User: A phenylalanine is the lone aromatic residue in this site on the Inhibitor I9 domain-containing protein from Panaeolus cyanescens. What does a 93-residue minibinder need to bind there?

The target is: MDTSSTNNTSPVLTINKAENPTGEHIIAVKKDANLEDVIKLAKDPKSVTRLDIIHAFCGTFDKETLDKFLSHPDVRRVSEDGFMDD

The starting binder is: QSLMAQMLVKLLAKKAVEDPKAFDQIIDILDEVAAEGQFSSPEDRQEVLKAIKRLKELKETGGSRKEIEAALSEIMKLKSFRERFAKKWIAAQ

Modelled complex:
């Protein structure tokens, strides 16, 4: 009777805040997942900047889209991109 | 500051050569810190990503301690990045 429990909960992701946000976000995808599948959730997928080396992408996203990323099983981190002061 | 960076780099390179799991952990934490963004410039981001790529290549090929130190030095010279890395590294130990 160890089958098919539908009440598995994933860790709740929250947006990692930046002190001086640029208005962009960085979406990091799990290493075993397809980066493009997550990019396709953006309203303008062609506008994102790919950070393939760290399996991530960045761009400007509205709240609806950010909420989709935060709940997506293949997303491991959502961060505000920011500028660091001296 | 560069002295602290040199000490951290030597520690990490030693662990990476001696323990493949530690090398994996170092790379995973580097990826996490880079995914937070917060670089002083796009050039700094690009240099960090290039160094991470180099470290991943060195892991695959069995790179020397000095090669690993060189790649880590390109990353750890950035003070904010180094401090965020060190915090995550210490927490993971």
């Amino acid at each position: 009777m160890d089958t098919s429990s539908t009440n598995n909960t994933s860790p709740v992701l929250t947006i990692n805040k930046a002190e001086n946000p640029t208005g962009e976000h960085i979406i990091a995808v799990k290493k075993d997942a397809n980066l493009e599948d997550v990019i396709k959730l953006a309203k303008d997928p062609k506008s994102v900047t790919r950070l393939d080396i760290i399996h991530a992408f960045c761009g400007t996203f509205d709240k609806e889209t950010l909420d989709k990323f935060l709940s997506h099983p293949d997303v491991r981190r959502v961060s505000e991109d920011g500028f660091m002061d001296d | 500051q560069s002295l602290m960076a040199q000490m951290l780099v030597k520690l990490l390179a030693k662990k990476a050569v001696e323990d493949p799991k530690a090398f994996d952990q170092i790379i995973d934490i580097l990826d996490e810190v880079a995914a937070e963004g917060q670089f002083s410039s796009p050039e700094d981001r690009q240099e960090v990503l290039k160094a991470i790529k180099r470290l991943k290549e060195l892991k695959e090929t069995g790179g020397s301690r000095k090669e690993i130190e060189a790649a880590l030095s390109e990353i750890m010279k950035l003070k904010s990045f180094r401090e965020r890395f060190a915090k995550k590294w210490i927490a993971a130990q």

Reply: Every structure and outcome here is predicted, and none is measured. Initially, the binder's helix 2 pairs D28 and D31 with target K31, and E36 with target R77. Helices 2 and 3 cover target I53 and I54, while the loop between them follows the target's tail near that phenylalanine, F83. Each design is compared with the incumbent, the best so far.

User: Binder loop residue G37 grazes target I26 and D81. Does G37H bind less or more avidly?

Reply: Far less avidly, by prediction. No reliable binding arrangement emerges. The loop may need glycine's small size or unusual backbone angles.

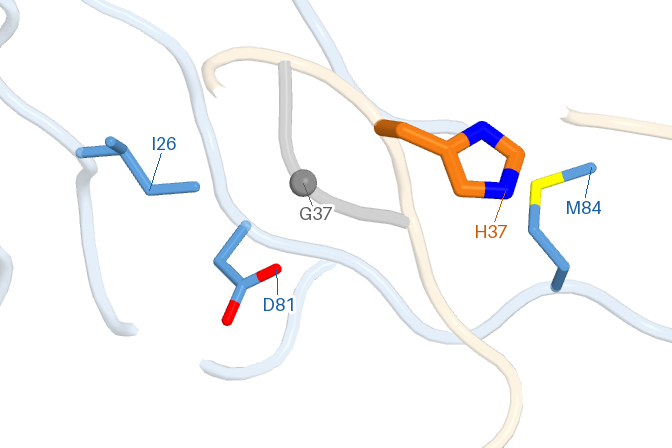
G37H is overlaid on the earlier pose, with the old residue gray, the new one orange, and target I26, D81 and M84 blue. Here and below, any dashes link polar atoms that lie close in one sampled model; the text counts only contacts that most of the models share.

User: In helix 3, I52 rests against target I53, and K56 hydrogen-bonds to that residue's backbone. Would a design with I52V and K56Y beat the incumbent?

Reply: Probably not; they are predicted to be even. Both new residues lie against target I53, and binder S40 gains a hydrogen bond to the backbone of target M84. These contacts may offset the lost lysine bond.

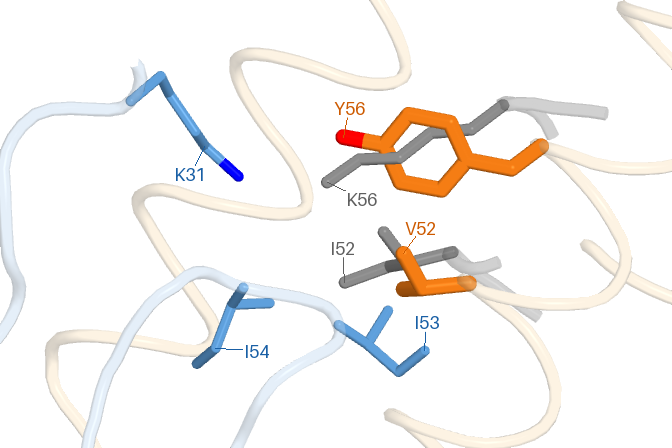
I52V and K56Y appear with target K31, I53 and I54.

User: Loop residue S40 brushes target F83 and M84. How would you classify the effect of S40P on binding?

Reply: Predicted binding increases, making this the incumbent. P40 sits against target D86, although binder D31 loses its salt bridge to target K31. Proline restricts the backbone and may hold the loop in a shape suited to the tail.

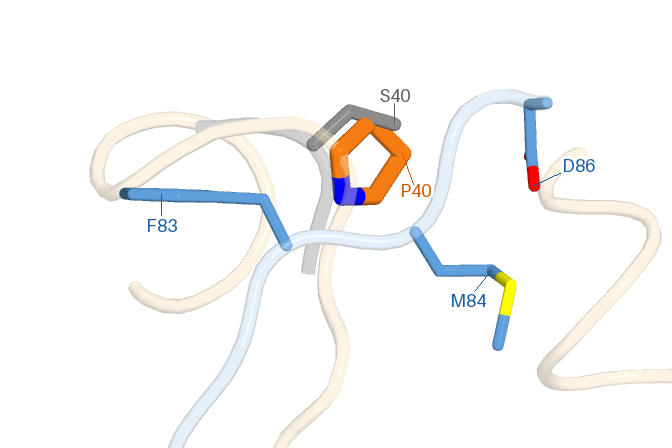
S40P appears with target F83, M84 and D86.

User: With P40 against target D86, does P40Q reduce affinity?

Reply: Yes, predicted affinity falls sharply. Glutamine only skims target F83 and M84, and probably leaves the loop too flexible.

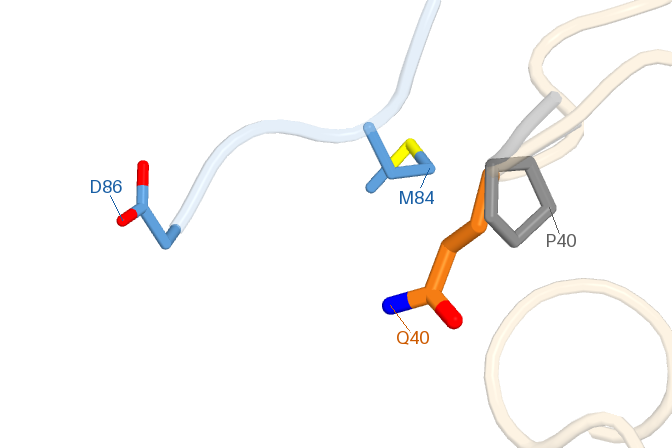
P40Q appears with target M84 and D86.

User: E32 in helix 2 forms salt bridges with target R76 and R77. Is binding better with E32D?

Reply: Yes, better in the prediction, so E32D joins S40P in the incumbent. Aspartate keeps only the bridge to target R76. Its shorter side chain may sacrifice less freedom on pairing, though the contacts alone don't explain the gain.

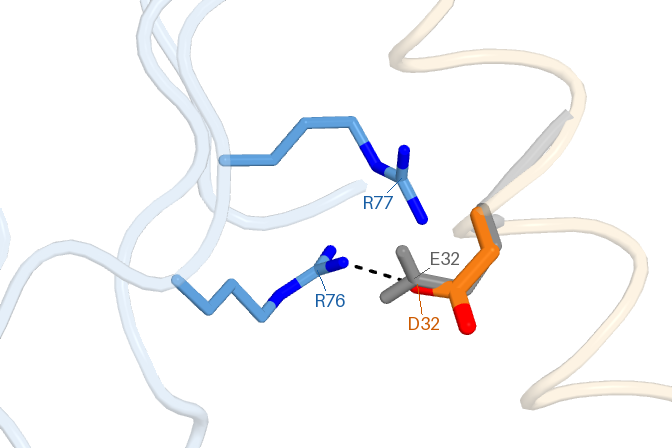
E32D appears with target R76 and R77.

User: L78, in a later binder loop, leans on target D86. Would L78F bind more weakly or more strongly?

Reply: More weakly, as modelled. Phenylalanine hardly reaches target D86, and its rigid ring may fit this loop poorly.

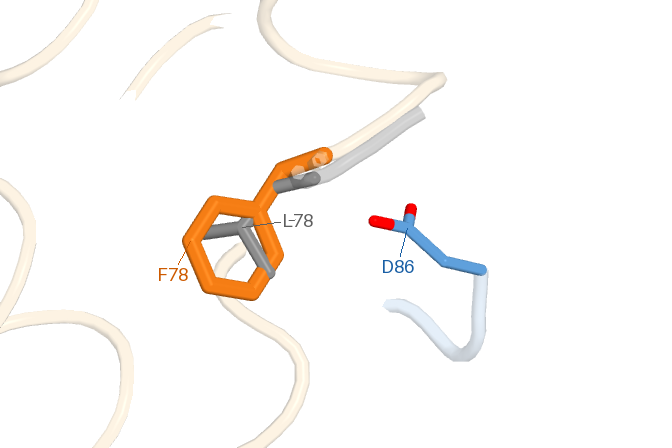
L78F appears with target D86.

User: A34 in helix 2 touches target I54. Does A34L bind less or more avidly than the incumbent?

Reply: About equally avidly, by prediction, so alanine stays. Leucine still meets target I54, while binder L49 loses that contact and binder S80 gains a hydrogen bond to target D86. The changes may cancel.

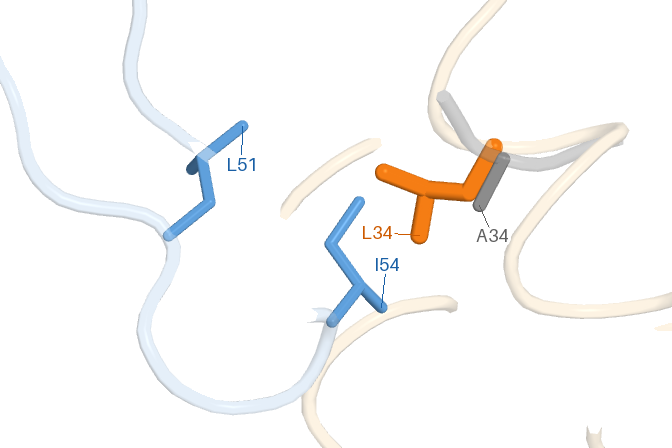
A34L appears with target L51 and I54.

User: P40I replaces the loop proline resting on target D86. If built, would it beat the incumbent?

Reply: Probably not; it is expected to fall far short. Isoleucine only grazes target M84 and D86, and binder L78, K79 and S80 all lose their hold on target D86. Hydrophobicity apparently cannot replace proline's backbone constraint.

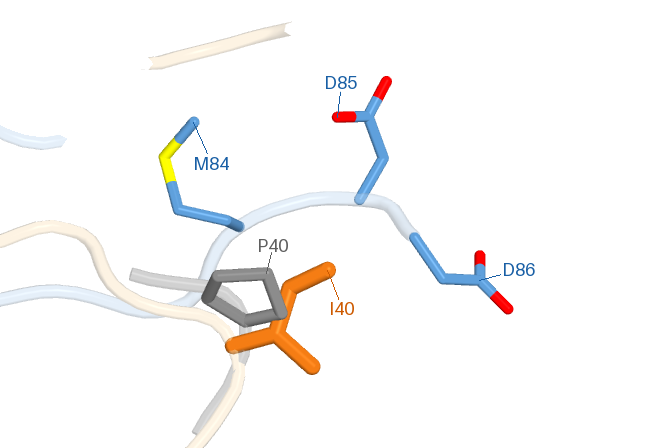
P40I appears with target M84, D85 and D86.

User: D28 in helix 2 forms a salt bridge with target K31, as R45 in helix 3 does with target D81. Classify the effect of D28W with R45N.

Reply: Computed binding is greatly decreased, with no dependable placement of the binder. Removing both charge pairs is a plausible cause, but neither mutation can be blamed alone.

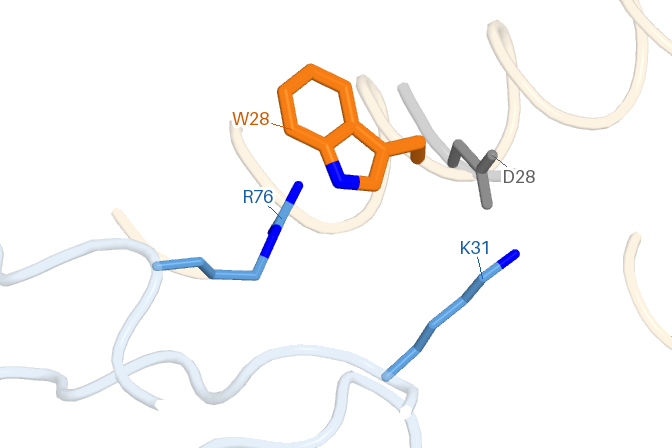
D28W appears with target K31 and R76.

User: K53 in helix 3 lies against target I53, and K77 in helix 4 brushes target D86. Do K53P and K77Y reduce affinity?

Reply: Yes, a large reduction is predicted. P53 still touches target I53, while Y77 makes no lasting contact. Proline may distort helix 3, though the tyrosine could also contribute.

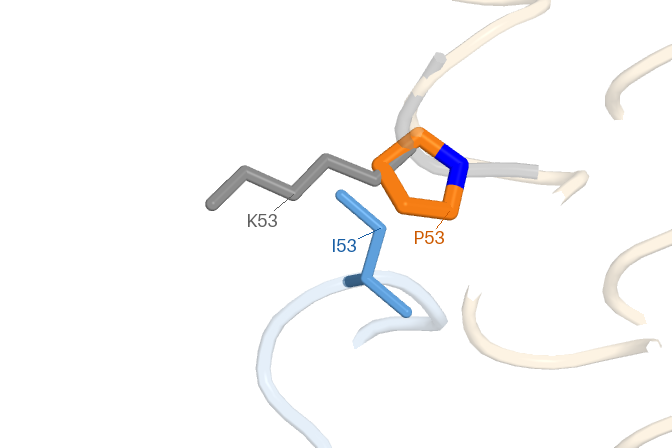
Binder K53P appears with target I53.

User: Loop residue S41 lightly touches target F83. Is binding better with S41M?

Reply: No, it is modelled as about the same, so serine stays. Methionine finds no stable partner and may face solvent. Binder L78 loses its contact with target D86 at no apparent cost.

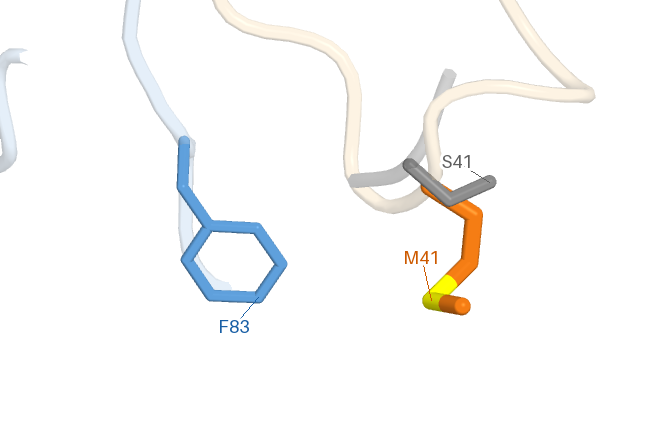
S41M appears with target F83.

User: D32 in helix 2 pairs with target R76. Would D32Q bind more weakly or more strongly?

Reply: Much more weakly, by prediction. Glutamine rests on target R76 and hydrogen-bonds to target R77, while binder D28 gains a bridge to target R76. These apparently cannot replace a negative charge at position 32, beside two arginines.

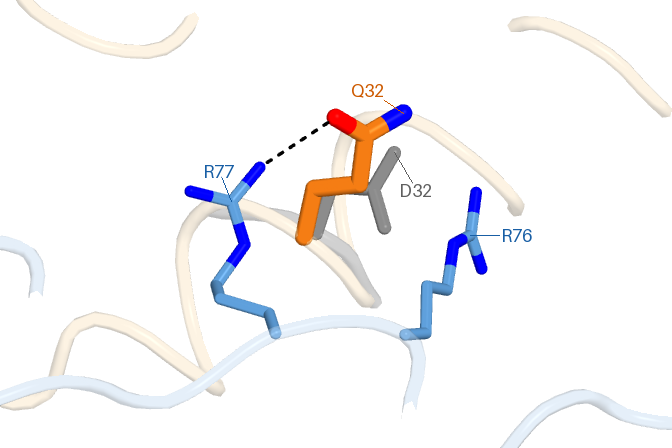
D32Q appears with target R76 and R77.

User: R45 in helix 3 pairs with target D81, and loop residue L78 contacts target D86. With R45Y and L78E, is binding less or more avid?

Reply: Far less avid in the prediction, which yields no trustworthy complex. Tyrosine removes a positive charge and glutamate adds a negative one near the acidic tail, so either could hurt.

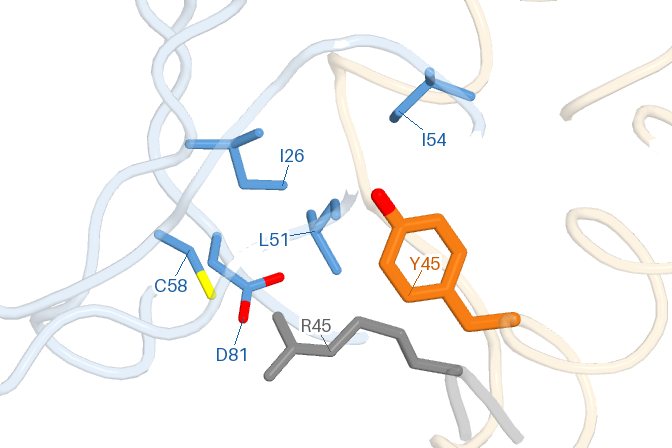
R45Y appears with target I26, L51, I54, C58 and D81.

User: Binder K53 in helix 3 touches target I53. Would K53M beat the incumbent?

Reply: Probably not; a tie is predicted, and lysine stays. Methionine keeps the contact, suggesting that lysine's hydrocarbon stretch matters more here than its charge.

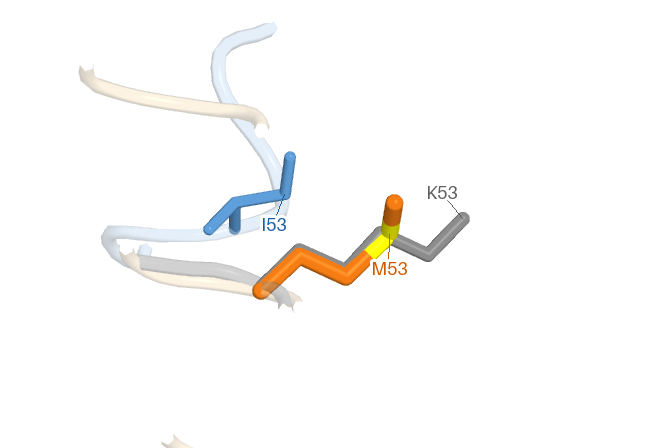
Binder K53M appears with target I53.

User: Classify A34T, which changes the helix 2 alanine lying against target I54.

Reply: Predicted binding is essentially unchanged, and the incumbent stands. Threonine also meets target I54. As with leucine, extra bulk seems tolerated but unrewarded.

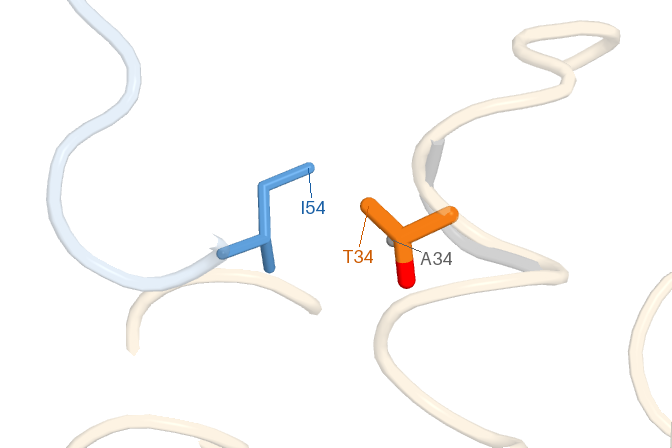
A34T appears with target I54.

User: Loop residue F39 shares a backbone-to-backbone hydrogen bond with target M84. Does F39D reduce affinity?

Reply: Yes, computed affinity drops steeply. Aspartate merely skims target G82, F83 and M84. Binder Q38 loses its backbone bond to target G82, and binder L78 leaves target D86. The ring may brace the loop for backbone pairing, or the acidic tail may repel aspartate.

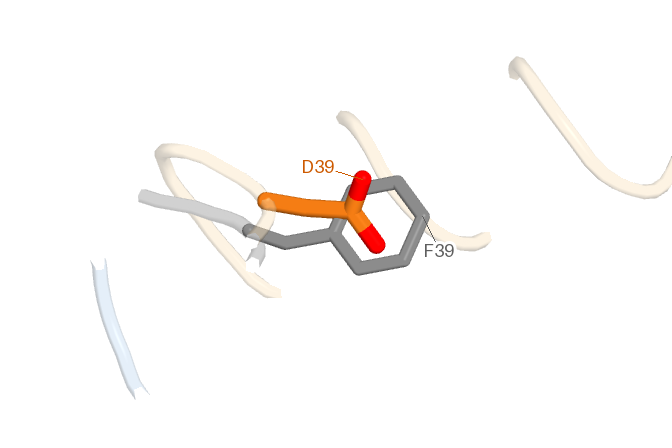
F39D appears with no target residue near enough to draw.

User: In helix 2, A34 touches target I54, and E36 lies along target R77 in a salt bridge. Is binding better with A34N and E36K?

Reply: No, it is predicted to be far worse, with no convincing bound position. Lysine probably repels target R77, but asparagine's share is unknown.

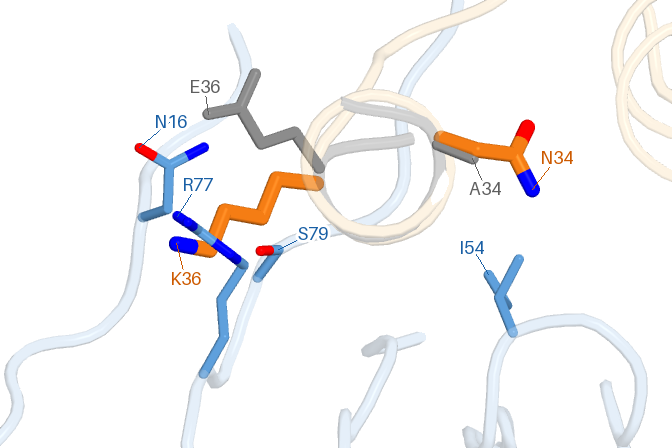
A34N and E36K are overlaid on the earlier pose with target N16, I54, R77 and S79.

User: D28 in helix 2 pairs with target K31, and loop residue P40 meets target D86. Would D28T with P40A bind more weakly or more strongly?

Reply: Much more weakly, as modelled. T28 only brushes target R76, and A40 grazes target F83 and M84. Binder L78, K79 and S80 all release target D86. This echoes P40I and suggests a looser loop, although the missing salt bridge may matter too.

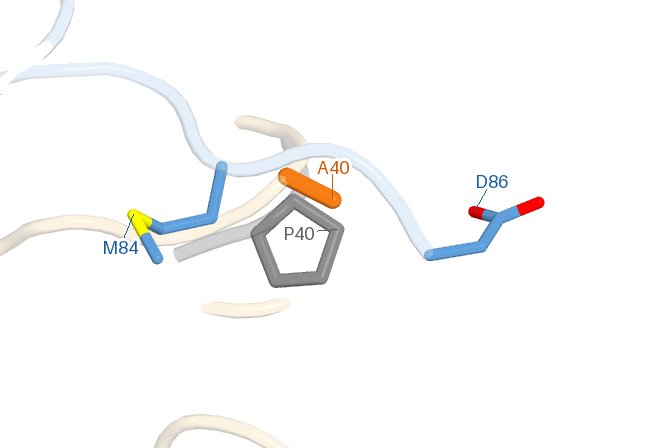
P40A appears with target M84 and D86.

User: In helix 2, D31 rests on target I54, while V33 has no persistent target contact. With D31S and V33T, is binding less or more avid?

Reply: More avid, by prediction, and this becomes the incumbent. S31 still touches target I54, T33 has no regular partner, and binder L78 loses its contact with target D86. Removing a charge beside a hydrophobic residue may help, but the two mutations' effects cannot be separated.

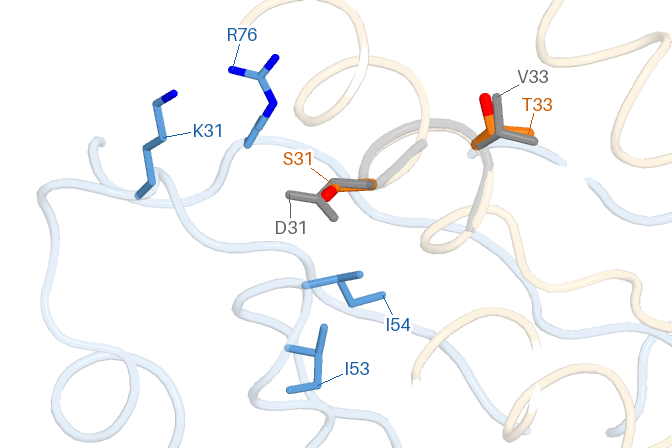
Binder D31S and V33T appear with target K31, I53, I54 and R76.

User: Which design is best overall?

Reply: The one carrying D31S, E32D, V33T and S40P. Its complex is modelled with confidence, and it is predicted to bind far better than the start.

Its sequence is: QSLMAQMLVKLLAKKAVEDPKAFDQIIDILSDTAAEGQFPSPEDRQEVLKAIKRLKELKETGGSRKEIEAALSEIMKLKSFRERFAKKWIAAQ

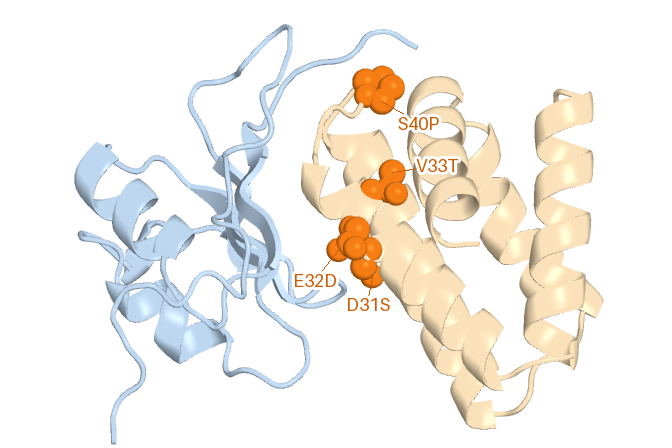
The whole complex shows the target in pale blue, the binder in pale orange, and the side chains changed from the start as orange spheres.

User: What does this target want from a binder?

Reply: The predictions favor complementary charges: binder D28, D32 and E36 facing target K31, R76 and R77, and binder R45 facing target D81. Only position 32 is tested alone, and there aspartate beats glutamate, while glutamine does badly.

They also favor covering target I54 with binder S31, A34 and L49, and target I53 with binder I52, K53 and K56. This patch accepts several side chains, but added bulk brings no evident gain.

Backbone hydrogen bonds supply much of the rest, linking binder A35 to target S79, binder Q38 and F39 to target G82 and M84, and binder K79 and S80 to target D86. The predictions favor keeping binder G37, F39 and P40, probably because they shape the loop for this pairing, and prefer leucine to phenylalanine at 78. They disfavor the designs that remove or reverse the charges at 28, 32, 36 or 45 and, with less certain cause, the one that puts proline in helix 3.